The target is the DUF4085 family protein from Zooshikella ganghwensis.

Target sequence: MAALCLYGEKVKYFTSEWWASGCENESVIDKYREYYLSISSKLPDQLRSFEENHTLHDANVTSISTDLVKNEVAINFKGWDRELNYPVNYEIYFVGVKSFNQTSLQEDSEIGDLGYWEYEALDGDIEMRMLFASGAQFNVVFNDFRFSVSPRQLCMGG

Starting minibinder sequence: GKSRVRVTPGKNSVLILFDPKKVKNPNLDMAKLKKMAEKIIATEDEEERAELLEELLEEVEKNI

This is the structural model for those sequences.
């Protein structure tokens, strides 16, 4: 029987419970790291490059754009460089999108910063599951990945 | 007028843009929306196309 947990939590490693406990269960991190390495050859080159050089930790979603004909989803983030020292904008493009779902805990609450995310290889596709500070989750199923990174300008330049 | 969703049709595209601060729980059926978008692109009559765009917007809004 297919799970009818459409309203349940989709993340498998970095769960809301894990995060609320202060991330103290290090075996979760090790299990995910081992899994990630086991599927890395199935991941797009740009996705691996992004993961090796950048981070979405503490990033805020600023816009979501969906191209319905090309099946592409673009998510723009106000984020930080890998060492969390200076602000950058990330544009993440999910290509060949089969599904895009988002859940949140309350209608009027902010979704908050992106805290953790995880990938799973599916037969021919990849799922990225994102967990936000509010408990909201984005789930995207796709087959290719592109990104761009740019410095974020201050409000006023001299 | 603070719209949660904007639909922007182009020659070969239909884009959906929405502000995640105003849309908390989207559950979009990409296959259904793609079929609707393809019909919009294939429709030359401006009045019929406008009606199809309104239908697409309604479908999106009921699922966000």
């Amino acid at each position: 029987m297919a799970a009818l947990c459409l309203y349940g939590e989709k993340v498998k490693y970095f769960t809301s419970e894990w995060w609320a406990s202060g991330c103290e269960n290090e075996s979760v991190i090790d299990k995910y790291r081992e899994y990630y390495l086991s599927i890395s050859s199935k991941l797009p080159d740009q996705l691996r490059s992004f993961e090796e050089n950048h981070t979405l930790h503490d990033a805020n979603v600023t816009s979501i754009s969906t191209d319905l004909v090309k099946n592409e989803v673009a998510i723009n983030f106000k984020g930080w460089d890998r060492e969390l020292n200076y602000p950058v904008n990330y544009e993440i493009y999910f290509v060949g999108v089969k599904s895009f779902n988002q859940t949140s805990l309350q209608e009027d609450s902010e979704i908050g910063d992106l805290g953790y995310w995880e990938y799973e290889a599916l037969d021919g596709d990849i799922e990225m599951r994102m967990l936000f500070a509010s408990g909201a989750q984005f789930n995207v199923v796709f087959n290719d990945f592109r990104f761009s990174v740019s410095p974020r300008q201050l409000c006023m330049g001299g | 007028g603070k719209s949660r969703v904007r639909v922007t049709p182009g020659k070969n595209s239909v884009l959906i843009l929405f502000d995640p601060k105003k849309v908390k729980n989207p559950n979009l059926d990409m296959a259904k929306l793609k079929k609707m978008a393809e019909k919009i692109i294939a429709t030359e009559d401006e009045e019929e196309r406008a009606e199809l765009l309104e239908e697409l917007l309604e479908e999106v809004e009921k699922n966000i």

All structures and binding effects described here are computed predictions, not measurements.

Problem: What happens when binder asparagine 27, in the third strand, is mutated to alanine?

Solution: The variant scores about level with the starting design. Neither has a reliably modelled position on the target, so the lost amide cannot be tied to any contact. The starting design is kept.

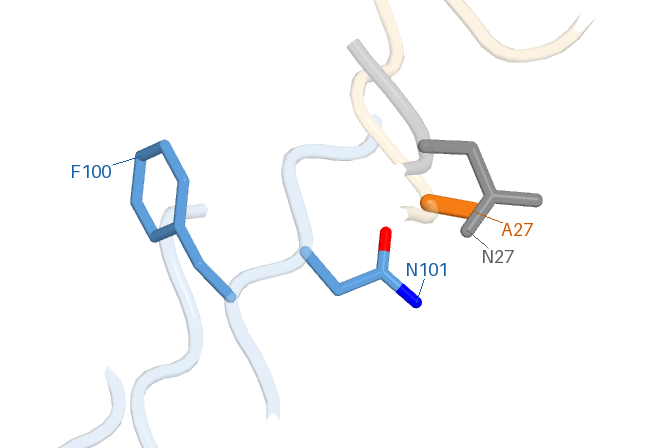
Asparagine 27 to alanine near target Phe100 and Asn101, with the old side chain gray, the new one orange and target residues blue. The close-ups each come from a single predicted structure, whose polar contacts are dashed; some don't hold up in repeat predictions, and the text doesn't count them.

Problem: How does valine 14 to leucine, in the binder's second strand, fare?

Solution: It is predicted to bind worse than the start and is dropped. Leucine is longer and generally favors strands less than valine, but with both placements uncertain, no contact explains the result.

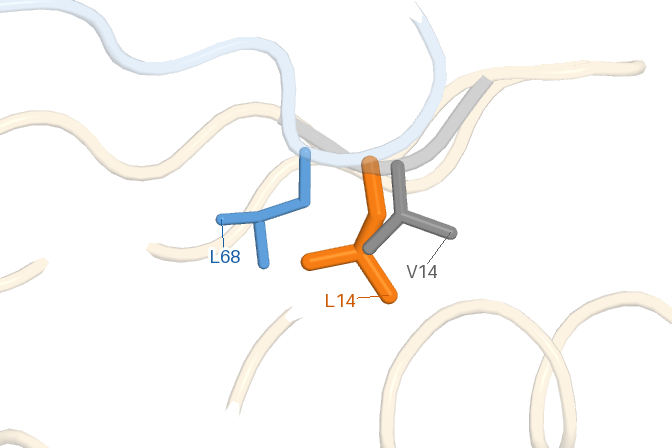
Valine 14 to leucine beside target Leu68.

Problem: What follows from combining serine 13 to tryptophan, in a binder loop, with isoleucine 16 to glutamine, in the second strand?

Solution: The pair scores below the start and is discarded. One mutation adds a bulky ring and the other makes a hydrophobic position polar. The docking remains unresolved, and either could be responsible.

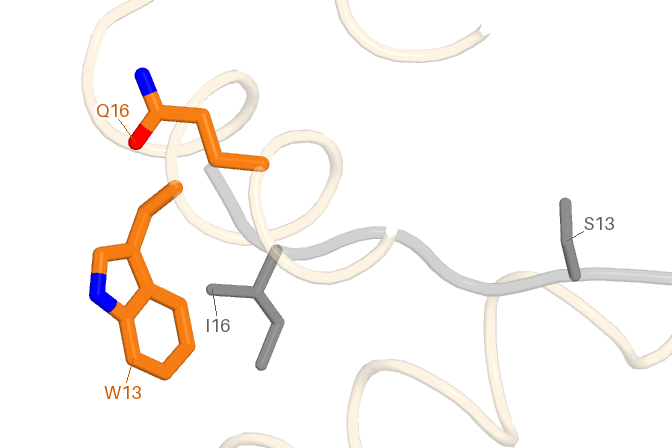
Serine 13 to tryptophan and isoleucine 16 to glutamine, with the old binder overlaid on the new pose and no target residue close enough to draw.

Problem: What if binder valine 23 to leucine, in a loop, accompanies leucine 56 to phenylalanine, in the second helix?

Solution: Together they are predicted to diminish binding, so neither is kept. Both enlarge hydrophobic side chains, but there are no dependable contacts from which to judge their separate effects.

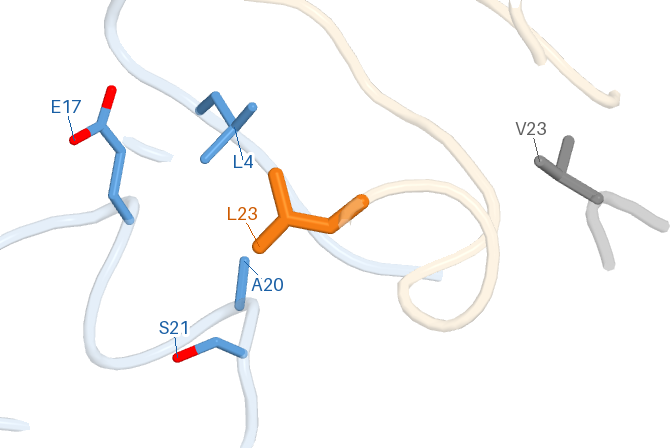
Valine 23 to leucine near target Leu4, Glu17, Ala20 and Ser21, with the old binder overlaid on the new pose.

Problem: What does leucine 28 to tyrosine do in the binder's third strand?

Solution: This mutation is predicted to destabilize the complex and is set aside. The aromatic ring leaves the binder's placement uncertain, so the cause is unclear.

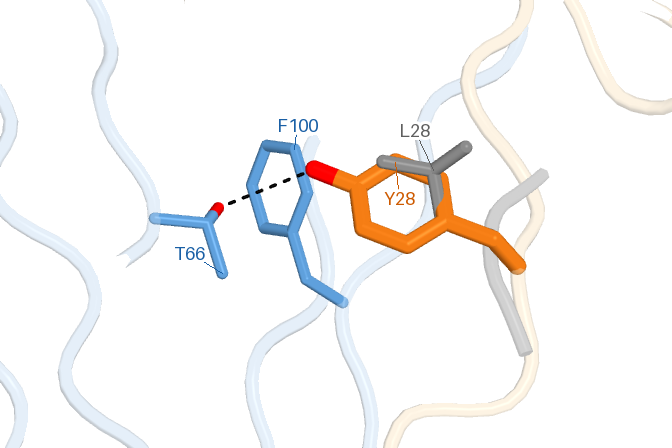
Leucine 28 to tyrosine near target Thr66 and Phe100.

Problem: Back in the binder's second strand, how does valine 14 to tryptophan compare?

Solution: It scores below the starting design, which is retained. The large indole may be hard to accommodate, though there is no trustworthy interface against which to check that idea.

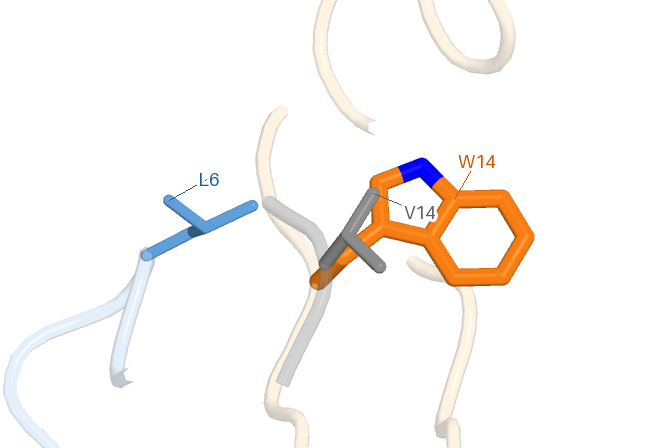
Valine 14 to tryptophan near target Leu6, with the old binder superimposed on the new pose.

Problem: What is the effect of proline 20 to aspartate in a binder loop?

Solution: The variant is predicted to bind worse. A rigid ring gives way to a negative charge, and no clear docking emerges to explain the loss. The start remains the best design so far.

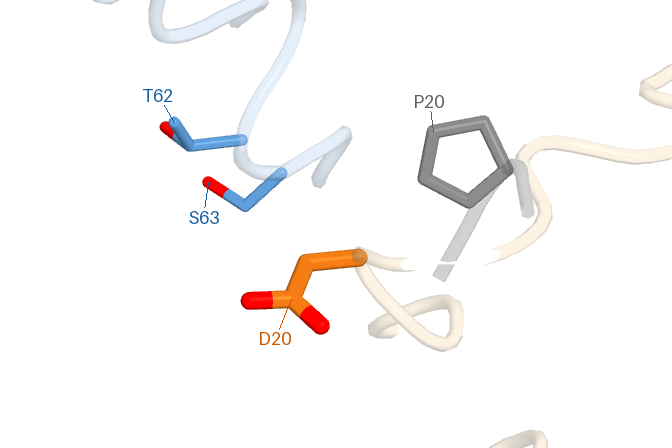
Proline 20 to aspartate near target Thr62 and Ser63, with the old binder superimposed on the new pose.

Problem: How does the binder respond to proline 26 to phenylalanine in its third strand?

Solution: This mutation is predicted to boost binding greatly and is carried forward. The previously unsettled binder now has a well-defined placement. Its Phe26 rests against target Phe100, Asn101 and Gln102 and forms a backbone hydrogen bond with Gln102. Proline lacks a backbone NH and fits strands poorly, so phenylalanine probably helps both by allowing strand pairing and by supplying a broad packing surface.

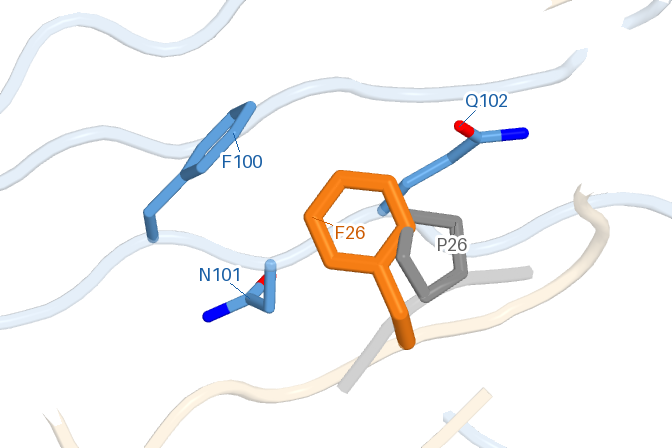
Proline 26 to phenylalanine with target Phe100, Asn101 and Gln102.

Problem: With Phe26 in place, what comes of leucine 33 to isoleucine in the binder's first helix?

Solution: The variant scores far below the best design so far and is dropped. Binder Leu33 touches target Leu68, whereas with isoleucine the whole placement becomes uncertain again. Branching closer to the backbone may strain the helix or spoil the fit around Leu68, even at identical size.

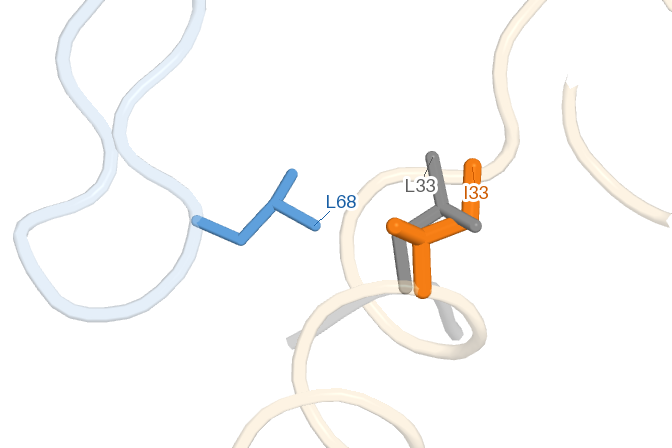
Leucine 33 to isoleucine beside target Leu68.

Problem: What about the opposite exchange, isoleucine 16 to leucine, in the binder's second strand?

Solution: It is predicted to stabilize the complex and is kept. Both residues make a backbone hydrogen bond with target Thr66 and lie against target Leu68, so the contacts alone do not explain the gain. Leucine's shape may simply fit this hydrophobic spot more comfortably.

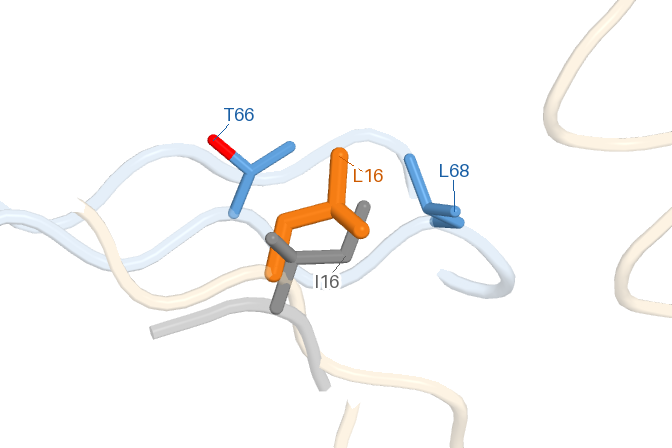
Isoleucine 16 to leucine with target Thr66 and Leu68.

Problem: How does valine 14 to leucine fare now that the binder carries Leu16 and Phe26?

Solution: It is predicted to bind far worse, so Val14 stays. The backbone hydrogen bond with target Leu68 survives, leaving no lost contact to blame. Since leucine and tryptophan also score poorly here in the starting design, this strand position may prefer valine's compact, beta-branched shape.

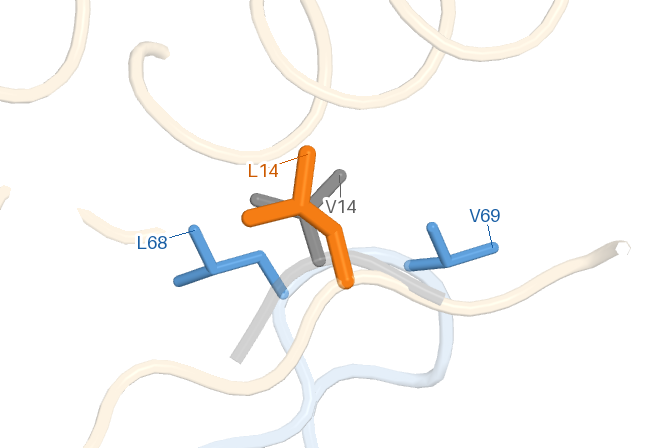
Valine 14 to leucine with target Leu68 and Val69.

Problem: What results from methionine 30 to threonine in the binder's first helix?

Solution: The mutation is predicted to diminish binding and is not adopted. Met30 reaches across target Thr66, Asn71, Val97, Lys98 and Ser99. Threonine gains a hydrogen bond to the Val97 backbone but packs only against Lys98. That bond apparently cannot replace the coverage of a long, flexible side chain.

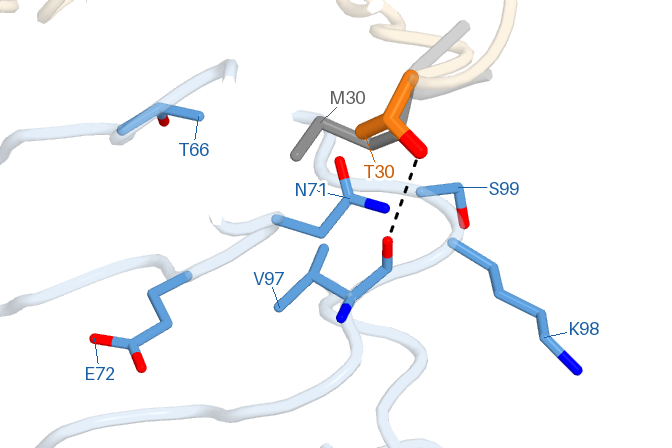
Methionine 30 to threonine among target Thr66, Asn71, Glu72, Val97, Lys98 and Ser99.

Problem: What does leucine 16 to tyrosine do in the binder's second strand?

Solution: It is predicted to destabilize the complex severely, and Leu16 is retained. The backbone hydrogen bond with target Thr66 and the packing against Leu68 disappear, and tyrosine only grazes target Ile64, Ser65 and Thr66. Binder Met30 also loses target Ser99. The ring is probably too bulky to let the strands pair closely here.

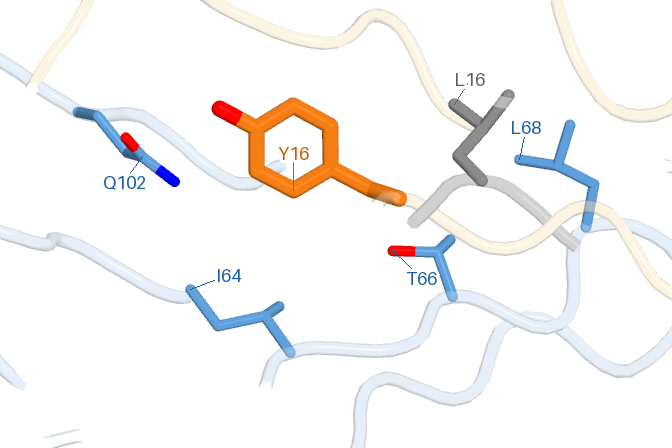
Leucine 16 to tyrosine with target Ile64, Thr66, Leu68 and Gln102.

Problem: How does proline 20 to tyrosine, in a binder loop, turn out?

Solution: It scores below the best design so far and is discarded. Proline sits against target Val61, Thr62 and Ser63, while tyrosine contacts Val61, Ile64 and Ile111 and hydrogen bonds to the Val61 backbone. Binder Lys24 gains hydrogen bonds to target Gln102 and Ser109. However, binder Phe18 loses its backbone bond with target Ile64, and binder Asn25 loses contact with target Thr103. The disturbed strand pairing may outweigh the additions.

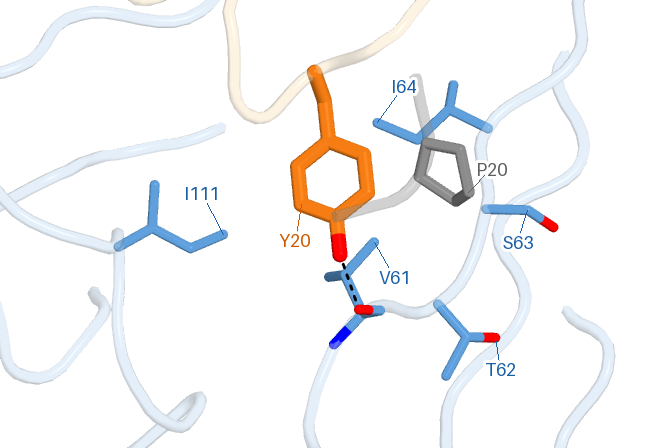
Proline 20 to tyrosine with target Val61, Thr62, Ser63, Ile64 and Ile111, the old binder overlaid on the new pose.

Problem: What happens when the binder's second strand takes both valine 14 to alanine and leucine 16 to alanine?

Solution: This variant is predicted to bind much worse and is dropped. The backbone bonds with target Leu68 and Thr66 persist, and both alanines touch Leu68. Small methyl groups probably bury less surface and support the strand less well, although the loss cannot be assigned to either mutation alone.

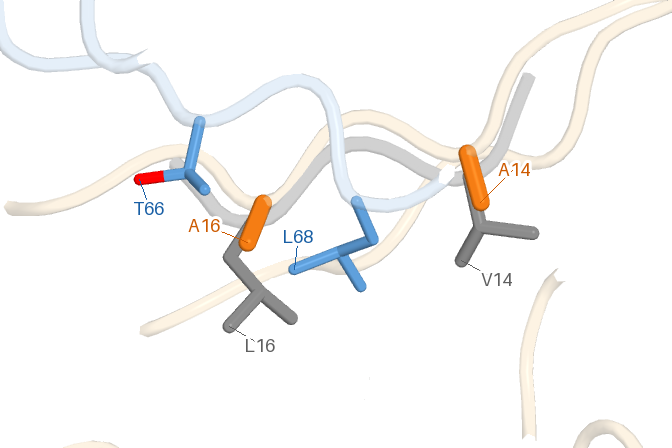
Valine 14 to alanine and leucine 16 to alanine with target Thr66 and Leu68.

Problem: Further along that binder strand, what is the effect of phenylalanine 18 to methionine?

Solution: The variant scores above the best design so far and replaces it. Like phenylalanine, methionine makes a backbone hydrogen bond with target Ile64 and nestles against Ile64 and Phe100. Elsewhere, binder Asn25 gains contact with target Ser104, while binder Met30 loses target Ser99. A flexible chain may settle more easily into this hydrophobic patch, but the contacts give no decisive explanation.

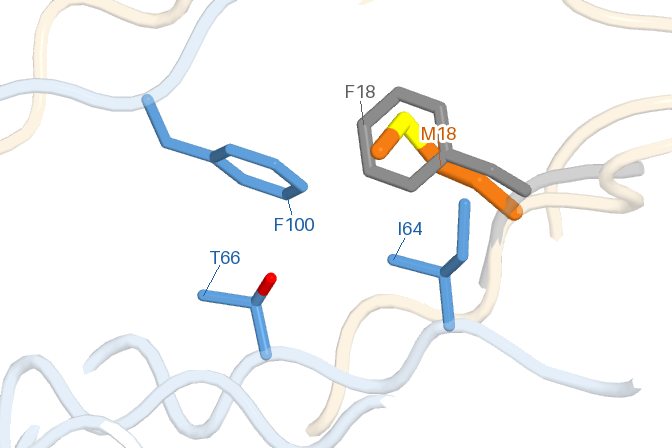
Phenylalanine 18 to methionine with target Ile64, Thr66 and Phe100.

Problem: With Met18 included, how does phenylalanine 26 to leucine in the binder's third strand compare?

Solution: Leucine is predicted to diminish binding, so Phe26 stays. It preserves the backbone bond with target Gln102 and the packing against Phe100 and Gln102, but loses Asn101. Binder Pro20 trades its contacts with target Val61 and Ser63 for a hydrogen bond to Gln102. Binder Lys21 gains a backbone bond with target Asp108 and contact with Ser109, while binder Met18 stops packing against target Ile64. These shifts suggest that the aromatic ring helps position the neighboring loop and strand.

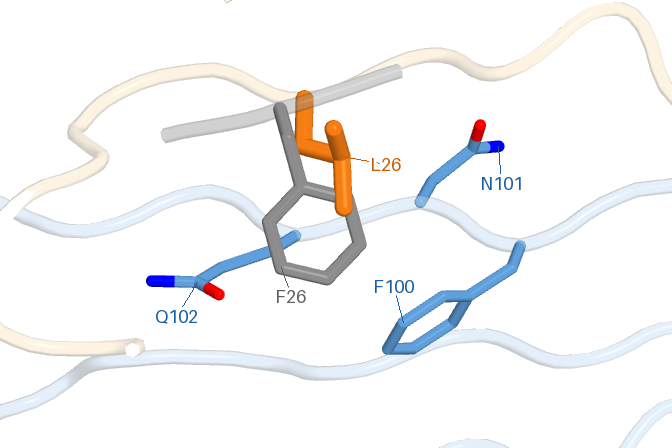
Phenylalanine 26 to leucine with target Phe100, Asn101 and Gln102.

Problem: What comes of pairing asparagine 25 to glycine, in a binder loop, with glutamate 51 to arginine, in the second helix?

Solution: The pair is predicted to stabilize the complex, and both mutations are kept. Asn25 contacts target Thr103 and Ser104 and hydrogen bonds to the Ser104 backbone, whereas glycine only brushes that stretch. Binder Lys24 now packs against target Leu105 and forms a backbone bond with it, although binder Met18 loses target Phe100. Glycine's flexibility may let the loop reach Leu105. Position 51 has no persistent target contact before or after, but its charge reversal could still contribute, so neither mutation can take sole credit.

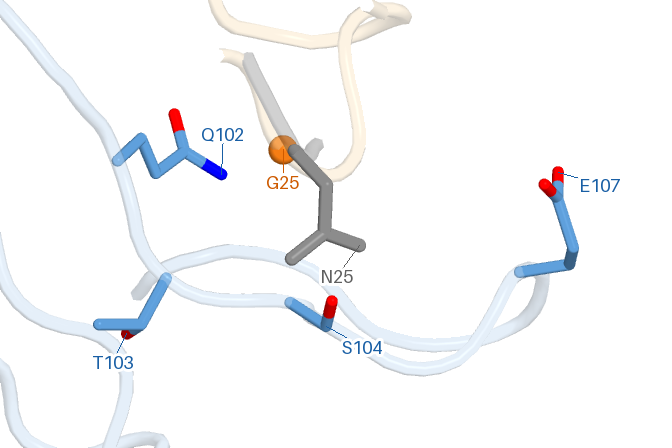
Asparagine 25 to glycine with target Gln102, Thr103, Ser104 and Glu107.

The best design overall carries isoleucine 16 to leucine, phenylalanine 18 to methionine, asparagine 25 to glycine, proline 26 to phenylalanine and glutamate 51 to arginine. It is predicted to bind far better than the start, through a confidently modelled interface.

Final sequence: GKSRVRVTPGKNSVLLLMDPKKVKGFNLDMAKLKKMAEKIIATEDEEERARLLEELLEEVEKNI

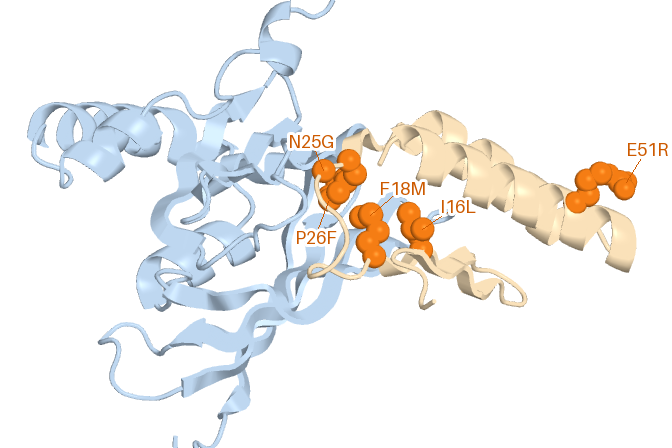
The final complex, with the target pale blue, the binder pale orange and side chains that differ from the start as orange spheres.

Against this target, the predictions favor a binder that pairs its backbone with two stretches of the chain. Binder Val14, Leu16 and Met18 hydrogen bond with target Leu68, Thr66 and Ile64, respectively. Binder Lys24, Phe26 and Leu28 do the same with target Leu105, Gln102 and Phe100. Hydrophobic packing complements this pairing, especially around target Leu68, which meets binder Leu16, Leu33, Ala37 and Leu56.

The favored binder side chains are an aromatic phenylalanine at 26, a compact valine at 14, leucines at 16 and 33, and long, flexible methionines at 18 and 30. In the loop, the predictions prefer proline at 20, against target Val61 to Ser63, and glycine at 25, though glycine is tested only alongside Arg51.

They disfavor proline at 26, larger residues at 14, tyrosine at 16, trimming both 14 and 16 to alanine, and the beta-branched replacements threonine at 30 and isoleucine at 33. Extra hydrogen bonds do not guarantee better predicted binding, particularly when they come at the cost of existing strand pairing or broad side-chain packing.